Interviewer: The target is a CENP-V/GFA domain-containing protein from Cutaneotrichosporon.

Target sequence: MPLSGSCLCGAVTVTIKDPAPVLAEGLEVCGCTDCRQFTGCARGAEFLDAQTANVEFKGADNLKMYEKGTDAGNKYKRHFCGTCGSSVYDQTSMRDGKQLVVHAGGCSESRAARRRDGGRQEAAQESLMPGVFPPGSLPKPSVYIWRRSAEEWDAPLPGVMALDKQDMPGEGE

Starting binder: DAIARIDALARELRRTRDEKERFRILRRIKWIAGGVSSDLYTAYRYLRFRVPPPVGSPRDQIKDPELRELFDRIEAAVQ

Here is the predicted structure of the unmutated complex.
């Protein structure tokens, strides 16, 4: 069954078409400074990680985007409702510096996306803000990242994996 | 190349017993797979998080024969 949520004013709706693998993966909790600033929350942000093809947006023309690069060369595109300010999702490339995320409308999709035929096309990912979804529909955190930025009082749930950084390709290089 | 990196991670996973290190390896496999193929990435998520796909098996999500063989090696390592 699909899982749907919306921003505060209702102008933007987010639907996960097949939520089972997304919910089974659980929430990723990021304590980094950028996430704290994006959400306005001292504990940072929680994410549901879903493939772009698995996510449908209604009212997406109401979204605004802020792009920020990091010293490591990653790019983060943070999307929020232009009416109510709700943080809705972000999009990032965490690949090494030789791979680029193809943006809709920014490049020729046929060339940059390169033949979606042949069985080999890069997965695109959405980090969805779980607060858009109704209470009671969300899974537990399964990993806390960027714990080095966390407040002293901000303990992870017992038994849940906690990492100092994001610990992804490109981070440890 | 990305396939070689995944193979190396799968080999490392088979000899890693520490839960935190196994978790790190599994995360890295996920992200590299996403850079190779949407099919492989999808199959890997069904495998790792033990969720049946709507249709077929996790392996059935992959059309490319070479990537199916890679997936088989990943599956053996994830156990």
């Amino acid at each position: 069954m699909p899982l749907s949520g919306s921003c505060l004013c209702g102008a933007v709706t987010v639907t996960i078409k097949d939520p089972a693998p997304v919910l089974a993966e659980g929430l990723e909790v990021c304590g980094c400074t950028d996430c704290r600033q994006f959400t306005g929350c001292a504990r940072g942000a929680e994410f549901l990680d879903a493939q772009t093809a698995n996510v449908e947006f209604k009212g997406a023309d109401n979204l605004k985007m802020y792009e920020k690069g990091t010293d490591a060369g990653n790019k983060y595109k943070r999307h929020f409702c232009g009416t109510c300010g709700s943080s809705v999702y972000d999009q990032t490339s965490m690949r090494d510096g030789k791979q680029l995320v193809v943006h809709a409308g920014g490049c020729s999709e046929s060339r940059a996306a390169r033949r979606r035929d042949g069985g080999r096309q890069e997965a695109a990912q959405e980090s969805l803000m779980p607060g858009v979804f109704p209470p009671g529909s969300l899974p537990k955190p399964s990993v806390y990242i960027w714990r080095r930025s966390a407040e002293e009082w901000d303990a992870p749930l017992p038994g849940v994996m906690a990492l100092d950084k994001q610990d992804m390709p490109g981070e440890g290089e | 190349d990305a396939i070689a990196r995944i193979d190396a991670l799968a080999r490392e996973l088979r000899r890693t017993r520490d839960e935190k290190e196994r978790f790190r390896i599994l995360r890295r496999i996920k992200w590299i797979a996403g850079g190779v193929s949407s099919d492989l990435y999808t199959a890997y998520r069904y495998l790792r998080f033990r969720v049946p796909p709507p249709v077929g098996s996790p392996r059935d999500q992959i059309k490319d024969p070479e990537l199916r063989e890679l997936f088989d090696r990943i599956e053996a390592a994830v156990q």

All structures and outcomes here are computed rather than measured, with binding judged by scoring predicted interfaces.

The first trial is R5N. What does the binder's Arg5 touch, and what happens?

Designer: It forms a salt bridge with target Asp96. Predicted affinity is about unchanged, although Asn5 has no lasting target contact, so the bridge seems dispensable. The starting binder remains the best design so far.

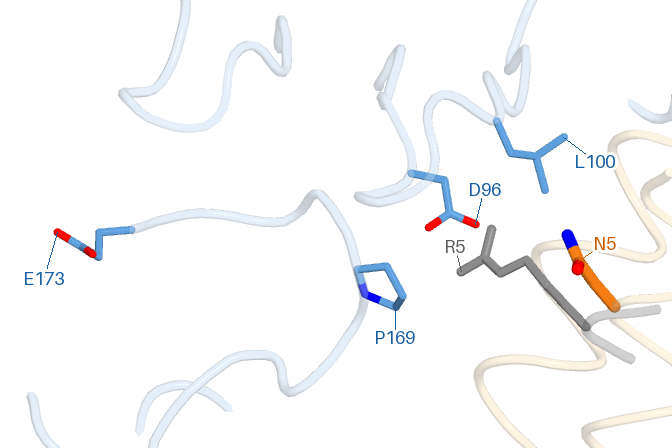
R5N near target Asp96, with the old side chain in gray, the new one in orange and target residues in blue. Each close-up shows one of several predicted models, with close polar atoms joined by dashes; the text follows the consensus of the predictions, so the two can differ.

Interviewer: What about Y41A, in the binder's third helix?

Designer: Tyr41 lies against target Gln51, Ala123 and Gln125, hydrogen-bonding to the last. The variant comes out ahead in the prediction and becomes the best design so far. Ala41 retains only the Gln51 contact, but binder Arg45 now reaches both glutamines. Removing the ring probably makes room for that arginine.

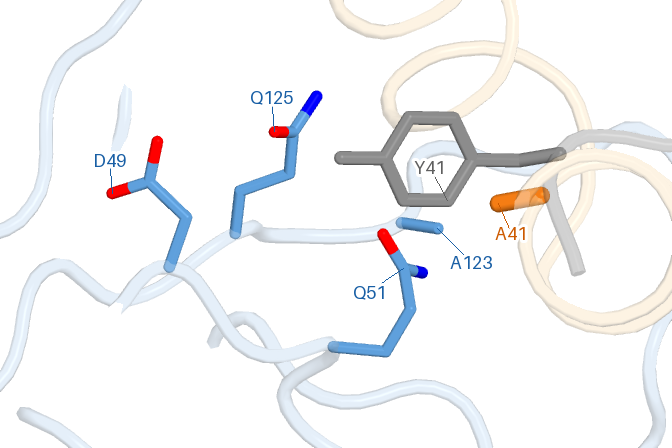
Y41A with target Asp49, Gln51, Ala123 and Gln125.

Interviewer: With Ala41 in place, how does S38T/P54H fare?

Designer: Binder Ser38 only grazes target Gln51, Ala53 and Ala123, and Pro54, in a loop, brushes target Asp18. Predicted affinity increases, so both edits are kept. Thr38 makes a backbone hydrogen bond to Gln51, His54 remains peripheral, and binder Trp31 gains contact with target Met94. The binder may sit more snugly, though neither edit can be credited alone.

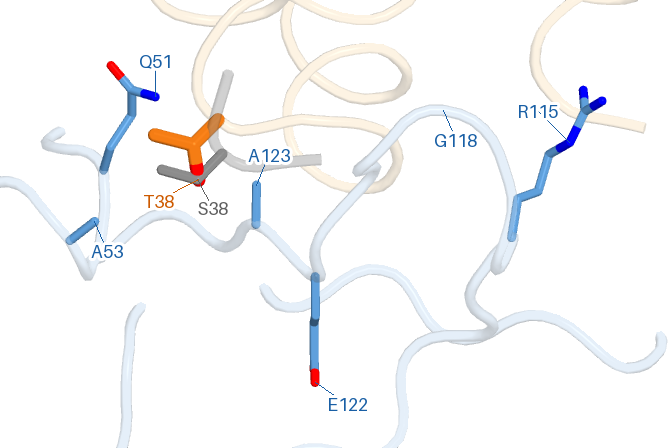
S38T with target Gln51, Ala53 and Ala123.

Interviewer: And F23Y/S37A/R45A?

Designer: Binder Phe23 rests on target Val143 and Met161, and Ser37 skims target Gln121 and Ala123. Binder Arg45 forms salt bridges with target Glu25 and Asp49, hydrogen-bonds to the Asp49 backbone and leans on Gln51. The variant ranks far lower and is dropped. Tyr23 and Ala37 touch what their predecessors did, but Ala45 merely grazes target Pro21, and binder Thr38 and Thr42 lose their hydrogen bonds to Gln51. Dismantling the arginine's network is the likeliest cause, though it is not isolated.

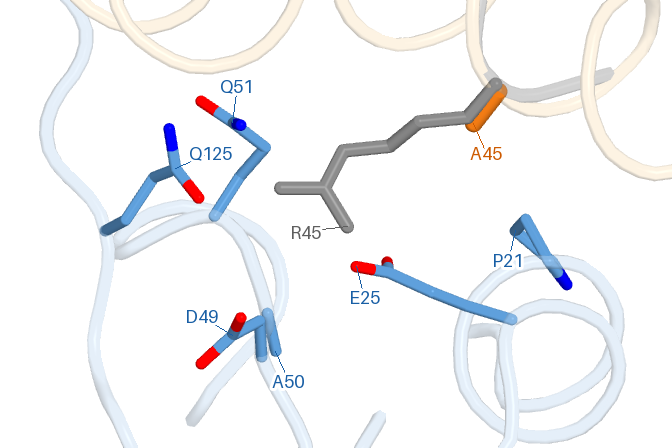
R45A with target Glu25, Asp49 and Gln51.

Interviewer: What happens with F23Y/K30E/E69A?

Designer: Binder Phe23 sits on target Val143 and Met161, Lys30 pairs with target Glu25 and Asp49, and Glu69 has no stable contact. Predicted affinity is much lower, so we discard these edits. Tyr23 adds target Leu163 and Ala69 stays clear, but Glu30 puts negative charge beside Glu25, and binder Arg45 loses its bridge to Asp49. Repulsion is plausible, yet F23Y appears in both this setback and the previous one and may contribute.

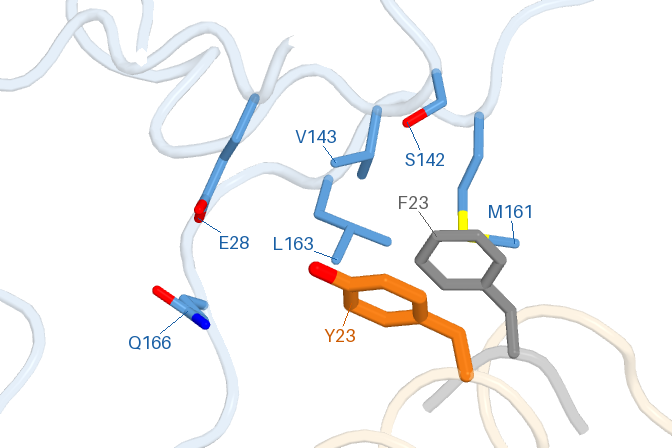
F23Y with target Val143, Met161 and Leu163.

Interviewer: Next is G34E/K63Y. Where do those sit?

Designer: Binder Gly34, in the second helix, shares a backbone hydrogen bond with target Ala124, while Lys63, in a loop, just brushes target Gly118. The pair falls far behind in the prediction and is not kept. Glu34 contacts target Gln125 but lies close to the like-charged Asp49, and binder Arg45 comes off target Gln51. Tyr63 finds no steady partner. An added acid probably suits this acidic patch poorly.

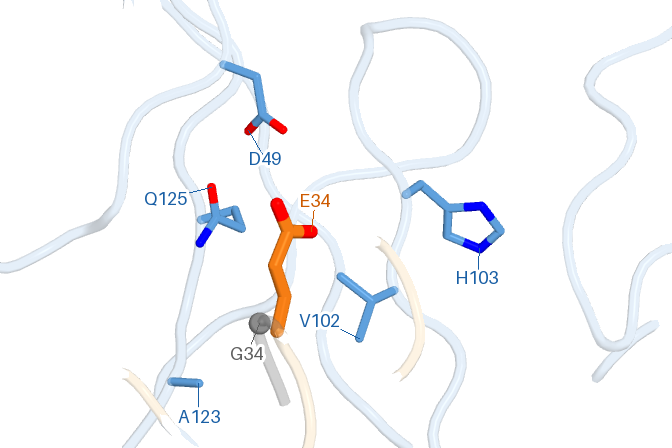
G34E with target Asp49, Ala123 and Gln125.

Interviewer: What does F49Y do?

Designer: Binder Phe49, in the third helix, lies against target Ala24 and Glu25. The variant is inferior by the score, so phenylalanine stays. Tyr49 covers the same residues, but binder Arg45 loses its bridge to target Asp49 and its packing on Gln51. The added hydroxyl may disturb that neighboring network.

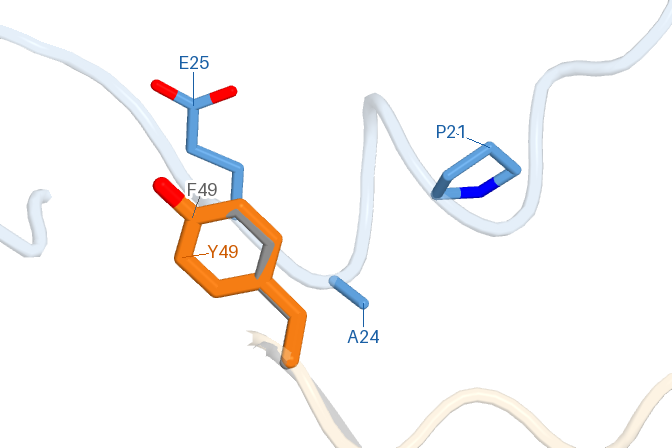
F49Y with target Pro21, Ala24 and Glu25.

Interviewer: How about K30R/T42H/F49H?

Designer: Binder Lys30 bridges target Glu25 and Asp49, Thr42 hydrogen-bonds to target Gln51, and Phe49 covers target Ala24 and Glu25. Predicted affinity decreases sharply, and the edits are set aside. Arg30 keeps the bridges, His42 trades Gln51 for target Asp18, and His49 adds a hydrogen bond to Glu25, which binder Arg48 also reaches. However, binder Lys20 leaves target Leu163, Thr38 loses its bond to Gln51, and Arg45 its bridge to Asp49. The new contacts apparently cannot replace the old arrangement.

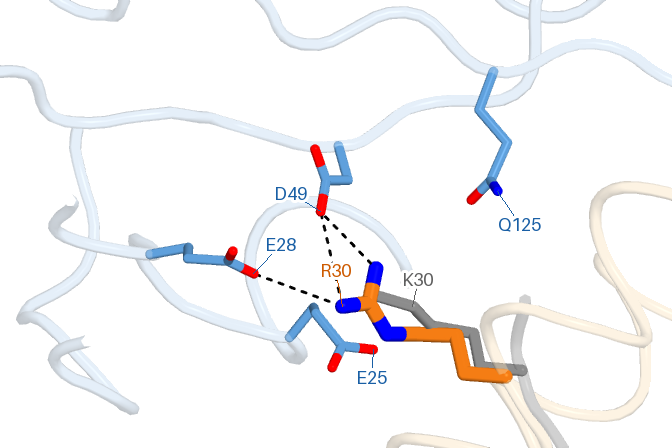
K30R with target Glu25, Glu28 and Asp49.

Interviewer: And the pair R28Q/E66P?

Designer: Both binder residues form salt bridges, Arg28 with target Asp167 and Glu66 with target Arg120. This variant ranks lower and is left behind. Gln28 only skims target Asp167 and Pro169, and Pro66 makes no lasting contact. The lost bridges could explain it, as could proline straining the fourth helix.

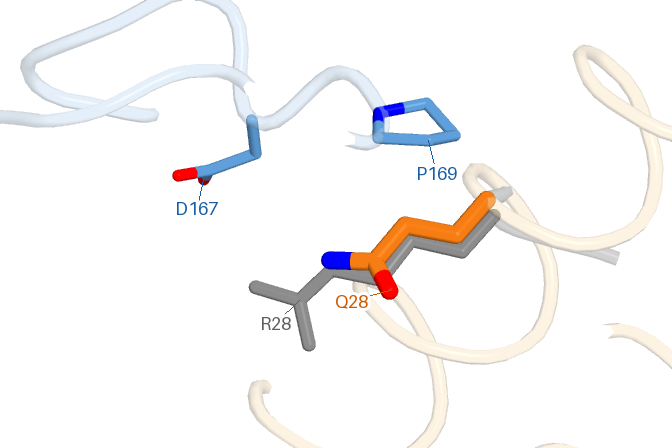
R28Q with target Asp167 and Pro169.

Interviewer: What comes of R27Q/G35S/D39E?

Designer: Binder Arg27 pairs with target Glu28 and hydrogen-bonds to the backbone of target Gln166. Binder Gly35 grazes target Ala123, and Asp39 has no steady partner. Predicted affinity is higher, making this the best design so far. Gln27 lightly touches target Glu25, Glu28 and Met168, Ser35 skims target Gln121 and Glu122, and Glu39 stays free. Binder Asp64 also loses its bridge to target Arg120. These contacts do not explain the gain.

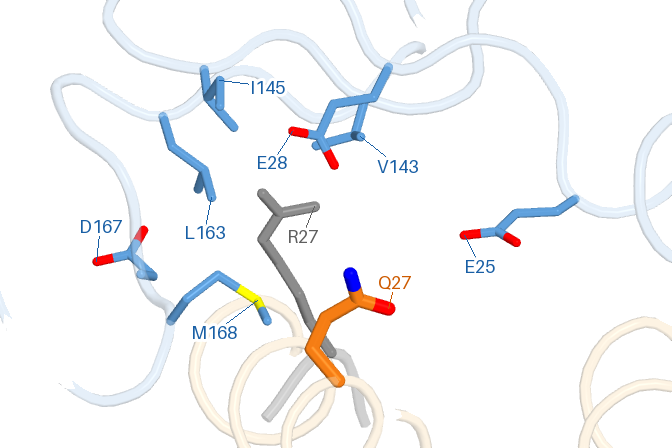
R27Q with target Glu25, Glu28 and Met168.

Interviewer: Building on that, what about Y46K?

Designer: Binder Tyr46, in the third helix, hydrogen-bonds to target Asp18 and rests on target Pro21. The edit comes out behind in the prediction, so tyrosine stays. Lys46 forms a salt bridge with Asp18 and still meets Pro21. Elsewhere, binder Gly34 gains a backbone bond to target Ala123 and Asp64 regains target Arg120, while Arg24 leaves target Asp167. A flexible lysine may fit this spot less well than a ring with a hydroxyl.

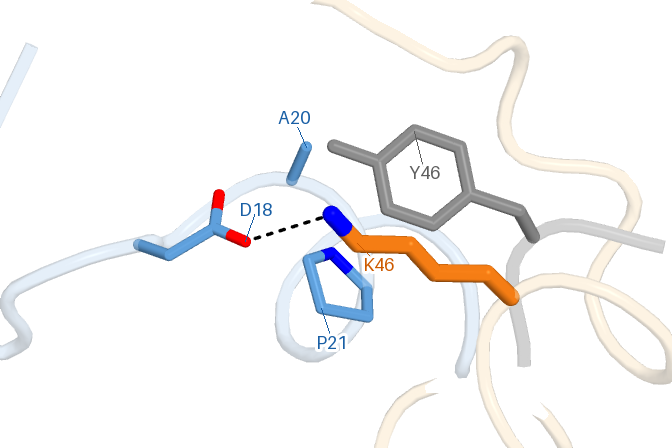
Y46K with target Asp18, Ala20 and Pro21.

Interviewer: How does R5Q/F23V/W31I turn out?

Designer: Binder Arg5 pairs with target Asp96, Phe23 covers target Val143, Met161 and Leu163, and Trp31 lies on target Met94 and Pro169. The variant is far inferior by the score and is dropped. No reliable binding arrangement emerges, so its contacts are unknown. Since R5N made little difference earlier, I suspect the shrinking of the aromatic side chains, which would leave hydrophobic surface uncovered.

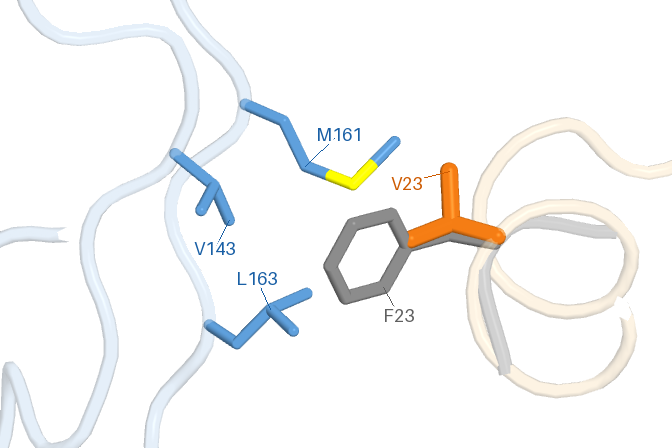
F23V laid onto the earlier design's pose, with target Val143, Met161 and Leu163.

Interviewer: And E19N/R24H/W31R, all in the binder's second helix?

Designer: Glu19 leans on target Met161, Arg24 on target Asp167, and Trp31 on target Met94 and Pro169. Predicted affinity decreases steeply, and none is kept. Again the binder cannot be placed with confidence. Both variants replace Trp31, hinting that its broad ring matters, but other edits accompany it each time.

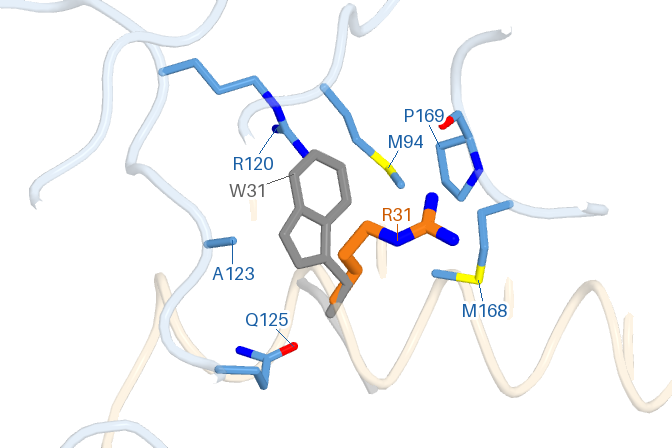
W31R laid onto the earlier design's pose, with target Met94 and Pro169.

Interviewer: What does Y46W give?

Designer: Binder Tyr46 has its hydrogen bond to target Asp18 and its contact with Pro21. Tryptophan ranks much lower and is discarded. Trp46 still meets Pro21 but loses the bond. Taken with Y46K, this suggests that the site favors tyrosine's particular shape and hydroxyl over either charge or a larger ring.

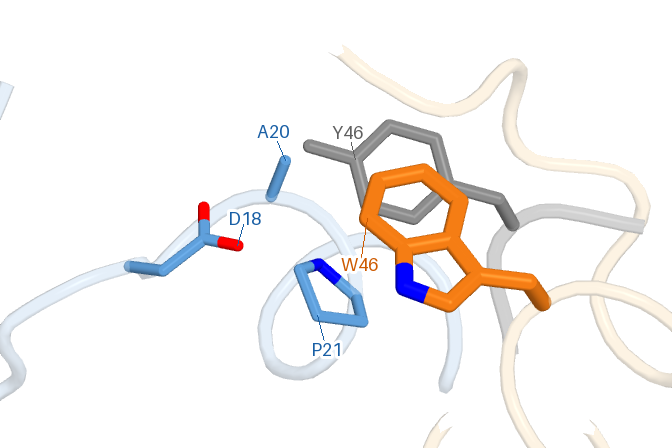
Y46W with target Asp18, Ala20 and Pro21.

Interviewer: What about K30L on its own?

Designer: Binder Lys30 forms salt bridges with target Glu25 and Asp49. Predicted affinity is far lower, so lysine stays. The prediction offers no dependable placement for this variant. Leucine cannot balance those acids, and this lone edit suggests that the lysine is an anchor.

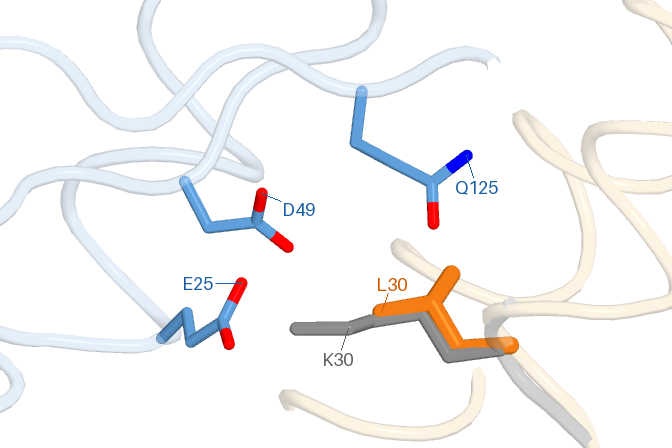
K30L laid onto the earlier design's pose, with target Glu25 and Asp49.

Interviewer: And R24S/F49M?

Designer: Binder Arg24 lies along target Asp167, and Phe49 against target Ala24 and Glu25. The pair comes out far behind in the prediction and is set aside. Ser24 scarcely reaches Asp167. Met49 keeps the ring's partners, but binder Val51 slips off target Pro21. Looser packing at either site could be responsible.

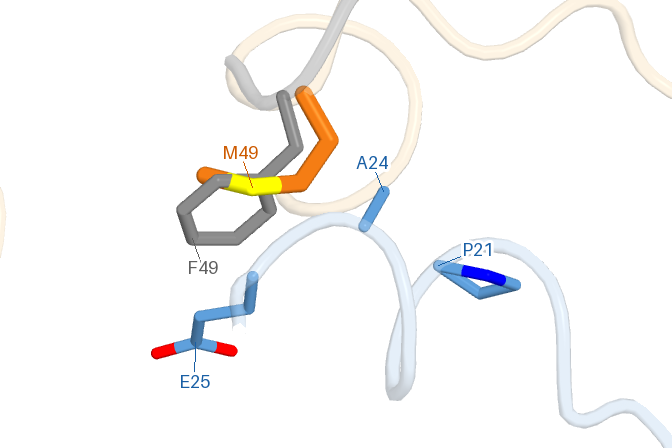
F49M with target Pro21, Ala24 and Glu25.

Interviewer: How does R5S/K20R/K30R fare?

Designer: Binder Arg5 bridges to target Asp96, Lys20 rests on target Met161 and Leu163, and Lys30 pairs with target Glu25 and Asp49. The variant ranks far lower and is not kept. Ser5 loses contact, while Arg20 keeps Leu163 but trades Met161 for a hydrogen bond to the target's Ala162 backbone. Arg30 retains its bridges, yet binder Arg45 loses its bridge to Asp49, as in the earlier trial containing K30R. The bulkier arginine may crowd Arg45, though K30R never appears alone.

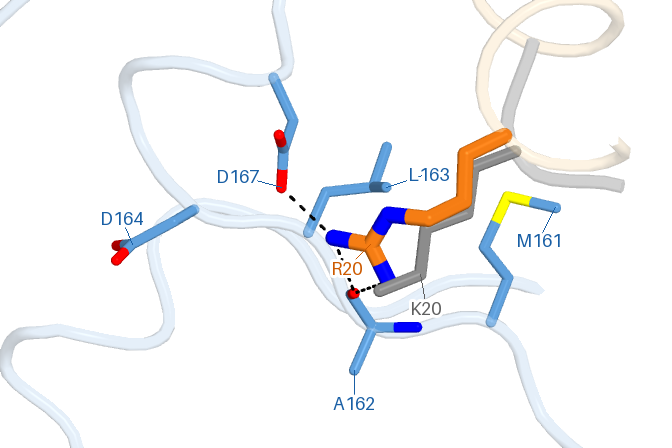
K20R with target Met161, Ala162 and Leu163.

Interviewer: Which design is best overall?

Designer: The one carrying R27Q/G35S/S38T/D39E/Y41A/P54H. Its predicted affinity is far higher than the starting binder's, and its interface is modelled with confidence.

Final binder: DAIARIDALARELRRTRDEKERFRILQRIKWIAGSVSTELATAYRYLRFRVPPHVGSPRDQIKDPELRELFDRIEAAVQ

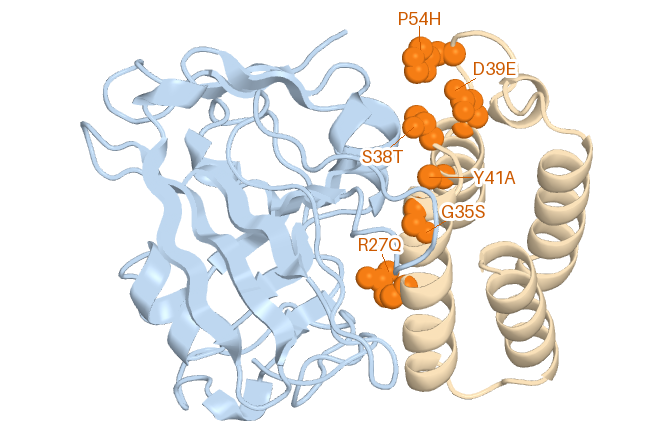
The final complex, with the target in pale blue, the binder in pale orange and side chains that differ from the start as orange spheres.

Interviewer: So what does this target want from a binder?

Designer: The predictions favor positive charge facing target Glu25 and Asp49, supplied by binder Lys30 and Arg45. A small residue at binder position 41 seems to give Arg45 room, while Thr38 and Thr42 hydrogen-bond to target Gln51. Nearby, they favor binder Tyr46 against target Asp18 and Pro21, and Phe49 against target Ala24 and Glu25, with binder Val51 covering target Ala20 and Pro21.

They also favor keeping the binder's aromatic Phe23 on target Val143, Met161 and Leu163, and Trp31 on target Met94 and Pro169, although that evidence comes from combined edits.

The things to avoid are acids at binder positions 30 and 34, leucine at 30, and changes that disturb Arg45, even ones as modest as F49Y. Extra salt bridges are no guarantee of higher predicted affinity: the one from binder Arg5 appears optional, and the one from Arg27 is absent from the best design.